The target is a DsbA family protein from Actinomycetota.

Target sequence: MPADELTSAQIRPVGADDHVRGDHGQVVVMYADLACPRCAVEALRLRDAGARVAFRHFALKTKHPRSVALACAAEAAGRQGAFWAFHDAIYEDQGHLDDPHLWERCGRLGLDLERFEADRRGEDVLERVRRDTREGMRAGVTGTPAVKRPSVD

Starting binder sequence: DEEEEWERLMRRLMDEIIETSSPIDVTVELLRALGMEATPEAAAEFLRRFSQSGDNRELYELVRREARRRGYSDEQAKFFFRLFLILIN

Co-folded model of the target and the binder:
Amino acid sequence: MPADELTSAQIRPVGADDHVRGDHGQVVVMYADLACPRCAVEALRLRDAGARVAFRHFALKTKHPRSVALACAAEAAGRQGAFWAFHDAIYEDQGHLDDPHLWERCGRLGLDLERFEADRRGEDVLERVRRDTREGMRAGVTGTPAVKRPSVD
Amino acid sequence: DEEEEWERLMRRLMDEIIETSSPIDVTVELLRALGMEATPEAAAEFLRRFSQSGDNRELYELVRREARRRGYSDEQAKFFFRLFLILIN
């Protein structure tokens, strides 16, 4: 029996390029879709608890038409230091996910809109989103939210 | 070689799930990869049969049987099964 199924260690260890926040408890990895209402509930619950969380994308257009676009937008916001603020702004209002409402969020967060628009269309941002999602699939994620503990090995 | 071909197939199928809006279109691709009837009608029936099921054992046994007929390993069959779960979840 392969050990990777036993440990759930199929996921990559939390590293410097992960989006991490919170300081309470052992770090957990959340595979989530920014268009998923169940993910919004879990992510905000973990935030309010101060939980130490690494966010990884699990963005599926087959489930939510805006998933990949929202994930790329969050990465673009992250390049301006606002990943978590944008993430929370998306999850706090799941009814307004179209581009004009993304731009409104950028304004509230003080982001450079021209950079945001360019960065969210970048190939590297898209590949980051795809990489996270594929890694989640390989690790056995079949729906969101999925909260996993990183393996020690 | 065979491991390289498997990795290309897995990447292609995962990218289809990520990028394609139509569950029917993705299901057609999965059925084709298993050598099953891969028409939109077969895919729609597959999704209807297995969606909302509380017991995925029937799906697993079907996928494992068809994967074996195609010469896939048990690990590869488990991967196909997980992809179907994503679609019907």
């Amino acid at each position: 029996m392969p050990a990777d199924e036993l440990t759930s260690a199929q996921i990559r260890p939390v590293g410097a390029d992960d989006h991490v926040r919170g300081d309470h408890g052992q770090v957990v990895v959340m595979y989530a879709d920014l268009a998923c209402p169940r993910c919004a509930v879990e992510a905000l619950r973990l935030r309010d608890a101060g939980a130490r969380v690494a966010f990884r994308h699990f963005a599926l257009k087959t489930k939510h038409p805006r998933s990949v676009a929202l994930a790329c937008a969050a990465e673009a916001a992250g390049r301006q230091g606002a990943f978590w603020a944008f993430h929370d702004a998306i999850y706090e209002d799941q009814g307004h996910l179209d581009d004009p409402h993304l731009w409104e969020r950028c304004g509230r967060l003080g982001l450079d809109l021209e950079r945001f628009e360019a960065d969210r269309r970048g190939e590297d941002v898209l590949e980051r989103v795809r990489r996270d999602t594929r890694e989640g699939m390989r690790a056995g994620v079949t729906g969101t939210p999925a909260v996993k503990r990183p393996s020690v090995d | 070689d065979e491991e390289e071909e498997w990795e290309r197939l897995m990447r292609r199928l995962m990218d289809e799930i990520i990028e394609t809006s139509s569950p029917i279109d993705v299901t057609v691709e999965l059925l084709r990869a298993l050598g099953m009837e891969a028409t939109p009608e077969a895919a729609a029936e597959f999704l209807r049969r297995f969606s909302q099921s509380g017991d995925n054992r029937e799906l697993y046994e079907l996928v494992r049987r068809e994967a074996r007929r195609r010469g896939y390993s048990d690990e590869q069959a488990k991967f196909f099964f997980r992809l179907f779960l994503i679609l019907i979840n």

All structures and binding outcomes described here were predicted from models of the complex, and none was measured.

The first candidate swapped binder Met14 to Asp. In the parent, this methionine in helix 1 lay against Arg134, Met137 and Arg138 on a target helix. Compared with the parent, the swap was predicted to reduce affinity, and it was dropped. Asp14 still touched target Arg134 and Met137 and formed a salt bridge with Arg138. However, binder Glu7 lost its own bridge to Arg138, and binder Ile17 and Ile18 lost hydrogen bonds to target Thr62 and Lys61. Arginine offers a hydrocarbon stem as well as a charged tip, and a short carboxylate probably covered these stems less well than methionine had.

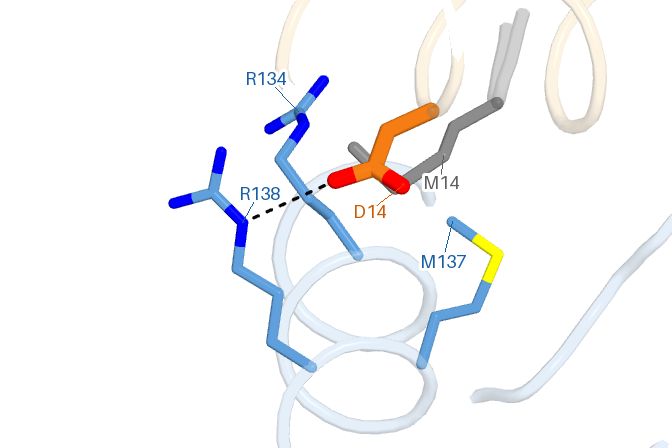
Binder Met14 to Asp beside target Arg134, Met137 and Arg138, with the old side chain in gray, the new one in orange and target residues in blue. Only one of the repeated predictions is pictured each time, with dashes for its possible hydrogen bonds; the text counts only contacts that most of the models share.

The next candidate changed binder Ile86 to Asp. This helix 5 residue had packed against target Met137 and Thr142, with a backbone hydrogen bond to Lys63. The computed effect on binding was strongly unfavorable, and the parent was kept. Asp86 only grazed its surroundings, which included target Phe58, Leu60 and Val141, and several hydrogen bonds to target Thr62 and Lys63 disappeared. A carboxylate is costly to remove from water, and this largely nonpolar site probably offered little in return.

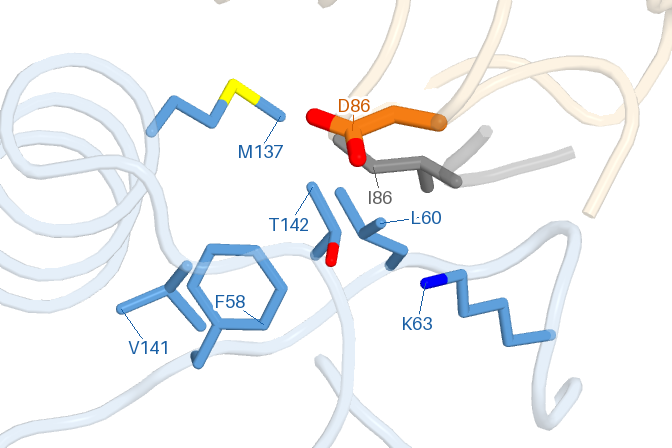
Binder Ile86 to Asp among target Phe58, Leu60, Lys63, Met137, Val141 and Thr142.

Binder Ser21 to His, Leu85 to His and Leu87 to Arg were tried together. Ser21, in the loop after helix 1, had brushed target Lys61 and Thr62. In helix 5, Leu85 had rested on target Thr142, and the Leu87 backbone had bonded to Lys63. The models marked this candidate as probably a worse binder, and it was set aside. His21 reached target Lys61 and Pro65, His85 touched Ala3 and Thr142, and Arg87 bonded to Thr62 instead of Lys63. Meanwhile, binder Ile17 and Asn89 lost hydrogen bonds to target Thr62 and Thr142. The new contacts apparently did not make up for those displaced, though no single swap could be blamed.

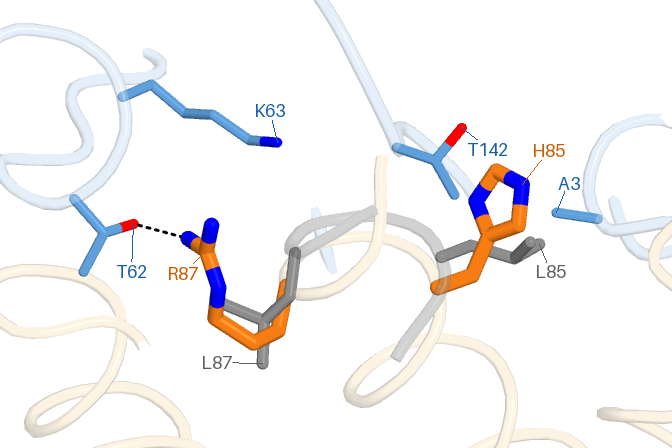
Binder Leu85 to His and Leu87 to Arg near target Ala3, Thr62, Lys63 and Thr142.

Another candidate combined binder Asp15 to Tyr, Leu87 to Gly and Asn89 to Ser. Asp15, in helix 1, had formed a salt bridge with target Arg134. Leu87 and the terminal Asn89 had made backbone hydrogen bonds to target Lys63, and Asn89 had also bonded to the Thr142 backbone. The swaps were predicted to reduce affinity greatly and were discarded. The binder could not be placed reliably on the target, so new contacts could not be read. Removing a charge pair while putting flexible glycine into a helix may have loosened separate parts of the interface at once.

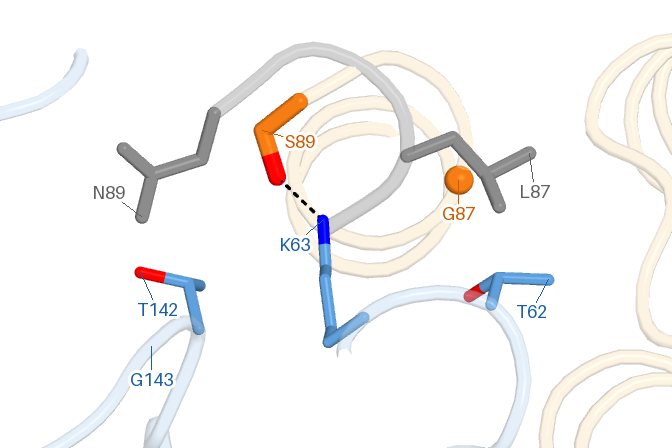
Binder Asn89 to Ser and Leu87 to Gly near target Thr62, Lys63, Thr142 and Gly143.

Binder Ile17 to Phe was then tested alone. Near the end of helix 1, the isoleucine had packed against target Leu60 and Met137 and made a backbone hydrogen bond to Thr62. The modelled effect on binding was favorable, and this candidate became the parent. Phe17 kept those contacts and added backbone-to-backbone hydrogen bonds with target Lys61 and Thr62. Binder Glu19 stopped packing against target Arg130, and binder Leu87 lost its bond to Lys63. The larger ring probably filled the nonpolar space better and seated the helix end against the target loop.

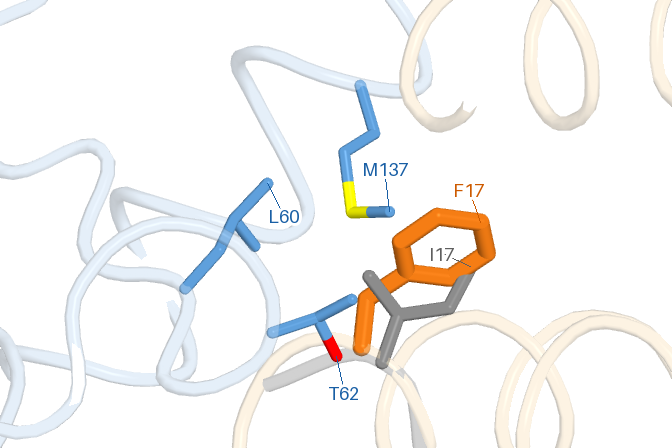
Binder Ile17 to Phe beside target Leu60, Thr62 and Met137.

The new parent received Met10 to Arg, Arg11 to Lys and Tyr60 to His. In binder helix 1, Met10 had touched target Arg138, and Arg11 had lain against Arg134 despite their like charges. Binder Tyr60, in helix 4, had touched target Met1. By prediction this was probably a neutral change, and it was not retained. Arg10 and Lys11 each sat near a target arginine, His60 had no stable partner, and binder Glu7 lost its bridge to Arg138. These interactions were probably peripheral enough to be altered at little cost.

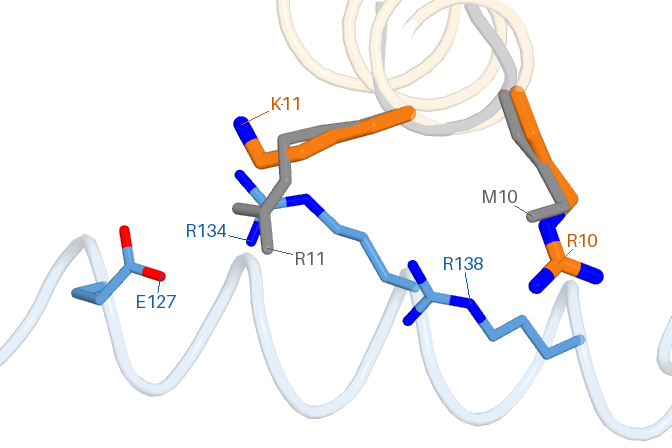
Binder Arg11 to Lys and Met10 to Arg near target Glu127, Arg134 and Arg138.

The following candidate carried binder Asp15 to Ser, Ile18 to Thr and Asn89 to Gly. Asp15 had paired with target Arg134, and Asn89 had bonded to Lys63. Ile18, at the end of helix 1, had packed against target Arg130 and Thr133 while bonding backbone to backbone with Lys61. Relative to the parent, affinity was predicted to fall, and the swaps were dropped. Ser15 had no steady partner, whereas Gly89 kept the backbone bond. Thr18 retained the packing and gained a hydrogen bond to target Arg130, but lost the one to Lys61. Binder Phe17, Thr20 and Pro23 also lost contacts with target Thr62. The missing salt bridge and the looser hold on this loop could both have contributed.

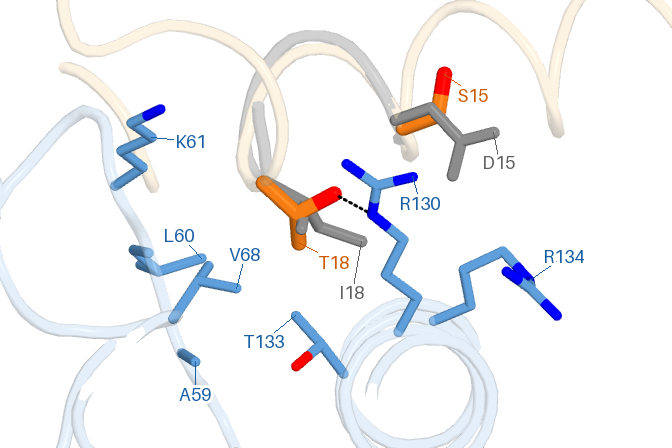
Binder Ile18 to Thr and Asp15 to Ser near target Leu60, Lys61, Arg130, Thr133 and Arg134.

Binder Glu16 to Lys reversed the charge of a helix 1 residue that only skimmed target Thr62. The computed effect on binding was essentially nil, and the parent stood. Lys16 made the same faint contact, suggesting that this side chain lay too far from the target for its charge to matter.

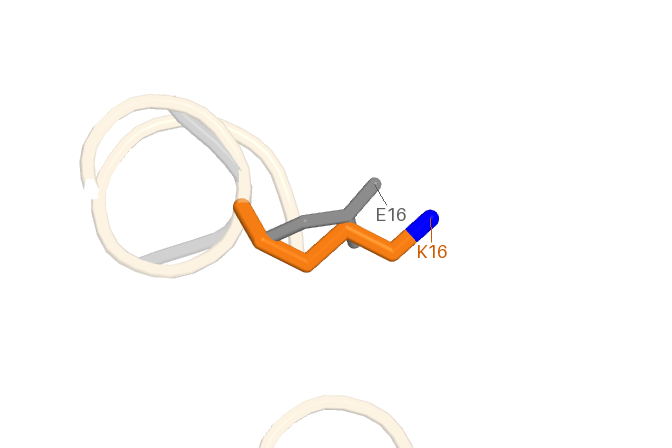
Binder Glu16 to Lys, with no target residue close enough to be drawn.

Binder Met14 to Gln returned to the side chain that spanned target Arg134, Met137 and Arg138. The models rated it as probably a worse binder, and methionine was kept. Gln14 touched target Arg134 and Met137 but no longer packed on Arg138. Glutamine is uncharged and similar in length to methionine, so this result, alongside the aspartate one, suggested that nonpolar character mattered here.

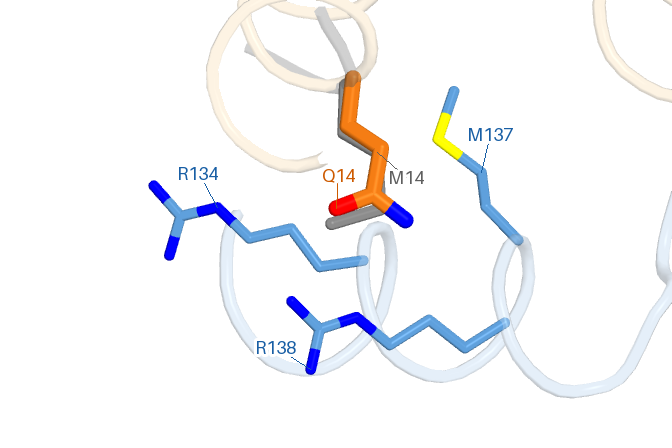
Binder Met14 to Gln beside target Arg134, Met137 and Arg138.

Next came binder Met10 to Asp, Thr20 to Gln and Ser21 to Trp. Met10 had touched target Arg138. In the binder loop, Thr20 had made backbone hydrogen bonds with target Thr62, and Ser21 had brushed Lys61 and Thr62. This set was predicted to reduce affinity sharply and was discarded. Asp10 bridged to target Arg138, while binder Glu7 lost that bridge and binder Arg11 left Arg134. Gln20 kept only the backbone-to-backbone bond, and Trp21 lay against target Lys61 and Pro65. Larger side chains may have strained the loop, but the contacts did not fully explain so large a decline.

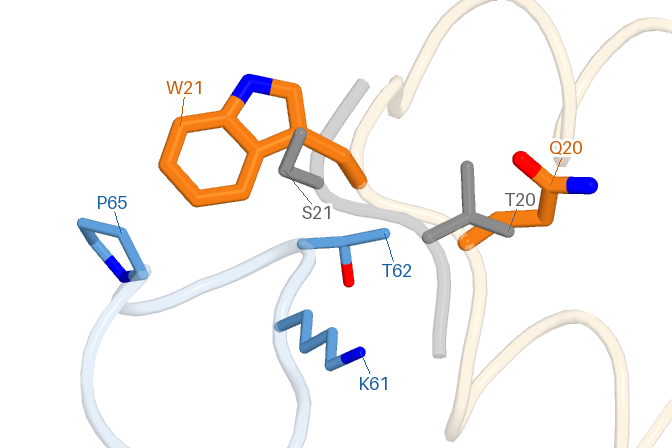
Binder Thr20 to Gln and Ser21 to Trp near target Lys61, Thr62 and Pro65.

A further candidate joined binder Ser21 to Pro, Arg57 to Glu and Leu85 to Ile. Ser21 had lightly touched target Lys61 and Thr62, Arg57 in helix 4 had grazed Met1, and Leu85 had rested on Thr142. The predicted effect on binding was favorable, and all three swaps passed into the new parent. Pro21 and Ile85 kept the contacts of their predecessors, and Glu57 had no lasting partner, so the contacts did not account for the gain. Proline might have stiffened the loop, but it was not tested alone.

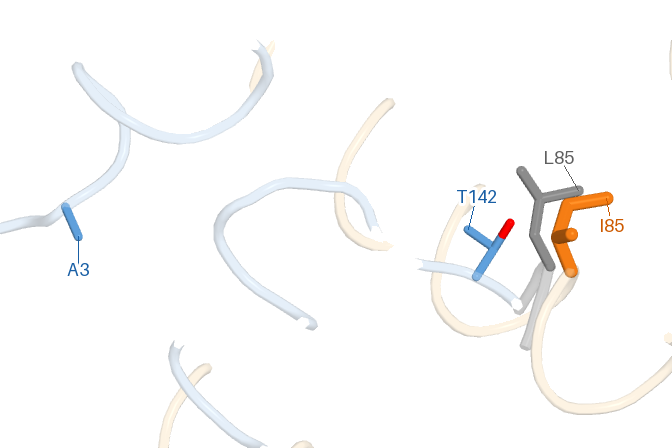
Binder Leu85 to Ile beside target Ala3 and Thr142.

Binder Glu7 to Leu, Ile18 to Asp and Glu19 to Ile were then made in helix 1. Glu7 had formed a salt bridge with target Arg138, and Glu19 had done so with Lys61 and Arg130. Ile18 had packed against target Arg130 and Thr133 and bonded to the Lys61 backbone. The candidate was modelled as probably a much worse binder and was set aside. No trustworthy arrangement of the complex emerged. Losing acids that faced positive residues, while charging a packing position, was a plausible combined cause.

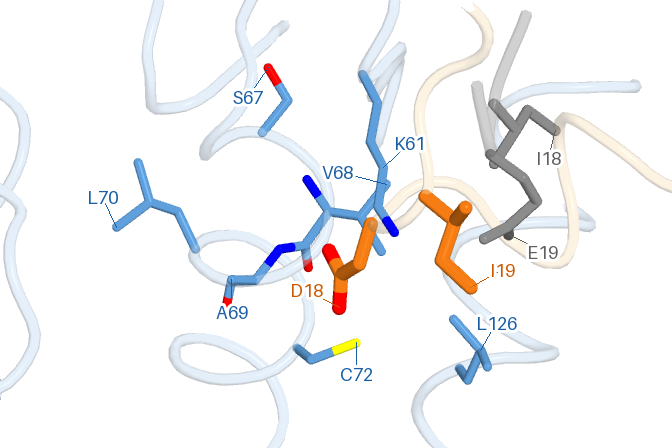
Binder Ile18 to Asp and Glu19 to Ile, overlaid on the parent's pose, near target Lys61, Val68 and Leu126.

Another combination was binder Glu7 to Ser, Glu16 to Arg and Ile86 to Tyr. Glu7 had paired with target Arg138, Glu16 had skimmed Thr62, and Ile86 had packed against Met137 and Thr142 while bonding to Lys63. Against the parent, these swaps were predicted to reduce affinity greatly, and none was kept. Ser7 lost the salt bridge, and Arg16 remained marginal. Tyr86 kept the old contacts, reached target Phe58, Leu60 and Val141, and bonded to the Val141 backbone, but binder Ile85 came away from Thr142. Since changes at binder positions 7 and 16 had been tolerated in terms of the lost bridge and the reversed charge, crowding by the polar-tipped ring was a reasonable, though unproven, explanation.

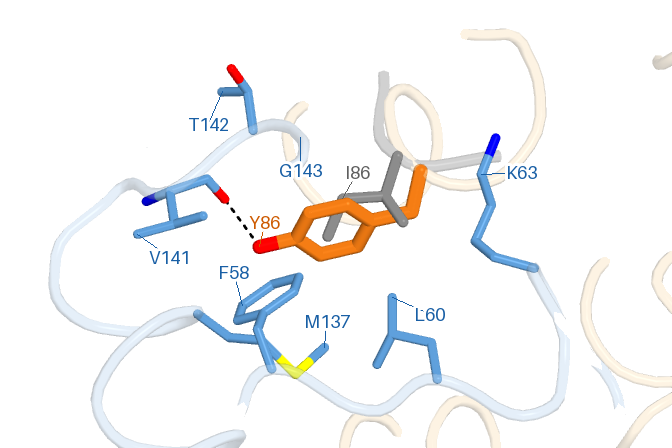
Binder Ile86 to Tyr among target Phe58, Leu60, Lys63, Met137, Val141 and Thr142.

Binder Glu2 to Ala, Arg11 to Leu and Ile85 to Leu were tried next. Glu2, at the start of helix 1, had no steady target partner, Arg11 had lain against target Arg134, and Ile85 had rested on Thr142. The computed effect on binding was about nil, and the parent was unchanged. Ala2 stayed clear, Leu11 grazed target Arg134 and Arg138, and Leu85 still packed on Thr142. Restoring leucine at no evident cost hinted that Ile85 had not driven the earlier gain, although the accompanying swaps could have masked an effect.

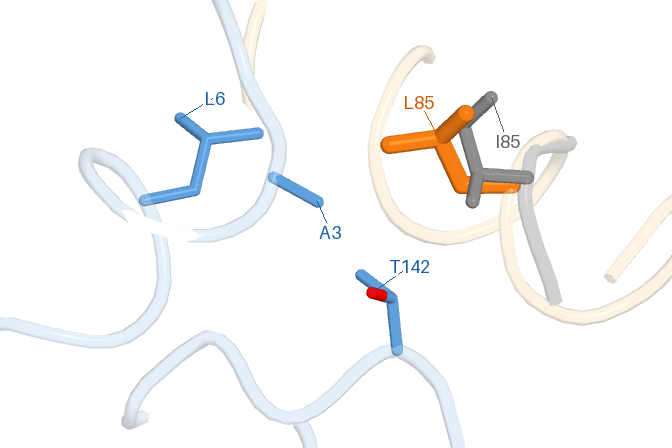
Binder Ile85 to Leu near target Ala3, Leu6 and Thr142.

Binder Glu16 to Lys was repeated in the current parent, where the glutamate still only brushed target Thr62. The models again indicated a probably neutral change, and it was not adopted. Lys16 remained just as distant, consistent with a position that contributed little to the interface.

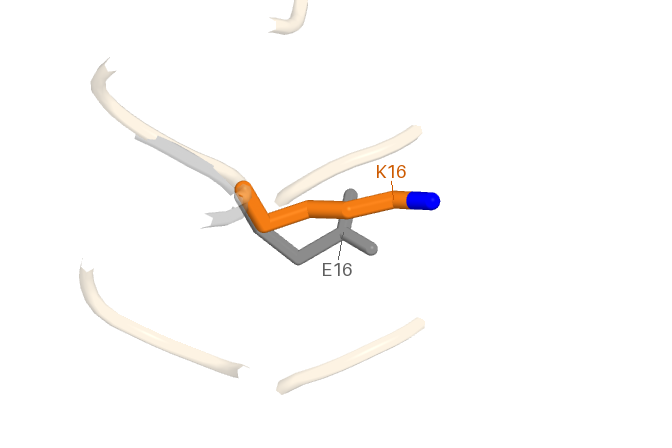
Binder Glu16 to Lys, with no target residue near enough to appear.

Binder Met10 to Ser, Ile85 to Asn and Ile86 to Glu made up another candidate. Met10 had only faintly touched target Arg138 in this parent. Ile85 had rested on target Thr142, and Ile86 on Met137 and Thr142. The swaps were predicted to reduce affinity by a large margin and were dropped. Ser10 remained marginal, and Asn85 scarcely reached target Thr142. Glu86 touched target Leu60 and kept its backbone bond to Lys63, but lost the original packing. As with aspartate there, placing an acid in nonpolar surroundings was a likely contributor.

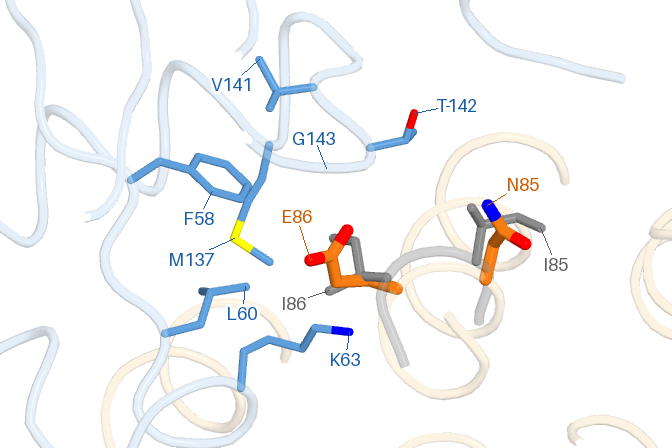
Binder Ile86 to Glu and Ile85 to Asn near target Phe58, Leu60, Lys63, Met137, Val141 and Thr142.

The best design overall carried Ile17 to Phe, Ser21 to Pro, Arg57 to Glu and Leu85 to Ile. It was predicted to bind better than the starting design, with a confidently modelled interface.

Final binder sequence: DEEEEWERLMRRLMDEFIETPSPIDVTVELLRALGMEATPEAAAEFLRRFSQSGDNEELYELVRREARRRGYSDEQAKFFFRLFIILIN

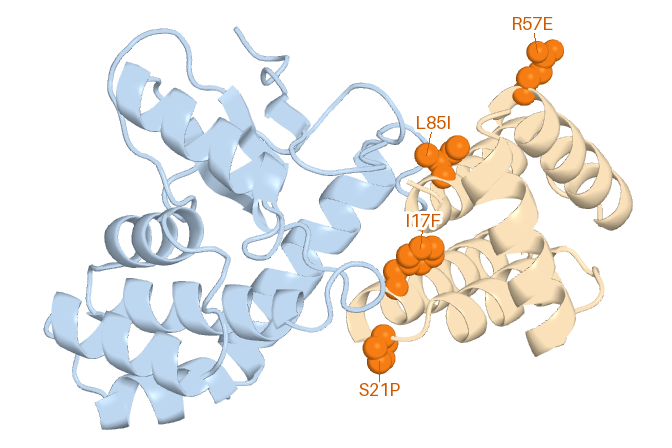
The final complex, with the target in pale blue, the binder in pale orange and the side chains that differ from the start as orange spheres.

For this target, the predictions favored nonpolar side chains gathered around target Met137: methionine at binder position 14, phenylalanine at 17 and isoleucine at 86. Beside them, the favored design placed isoleucine at 18 against target Arg130 and Thr133, and leucine or isoleucine at 85 against Thr142. Backbone hydrogen bonds from binder positions 17, 18, 20, 86 and 89 held the target loop from Lys61 to Lys63. Binder Glu7, Asp15 and Glu19 met the surrounding positive charges, although none was tested alone and the Glu7 bridge appeared dispensable. Binder positions 2, 11 and 16 seemed permissive.

The predictions argued against polar or acidic residues at binder position 14 and against acids at 86. Less certainly, because other swaps accompanied them, they disfavored tyrosine at 86, polar residues at 18 and 85, and bulky rings at 21. A new salt bridge or a longer list of contacts was not enough to improve predicted binding when existing packing or backbone bonds were lost.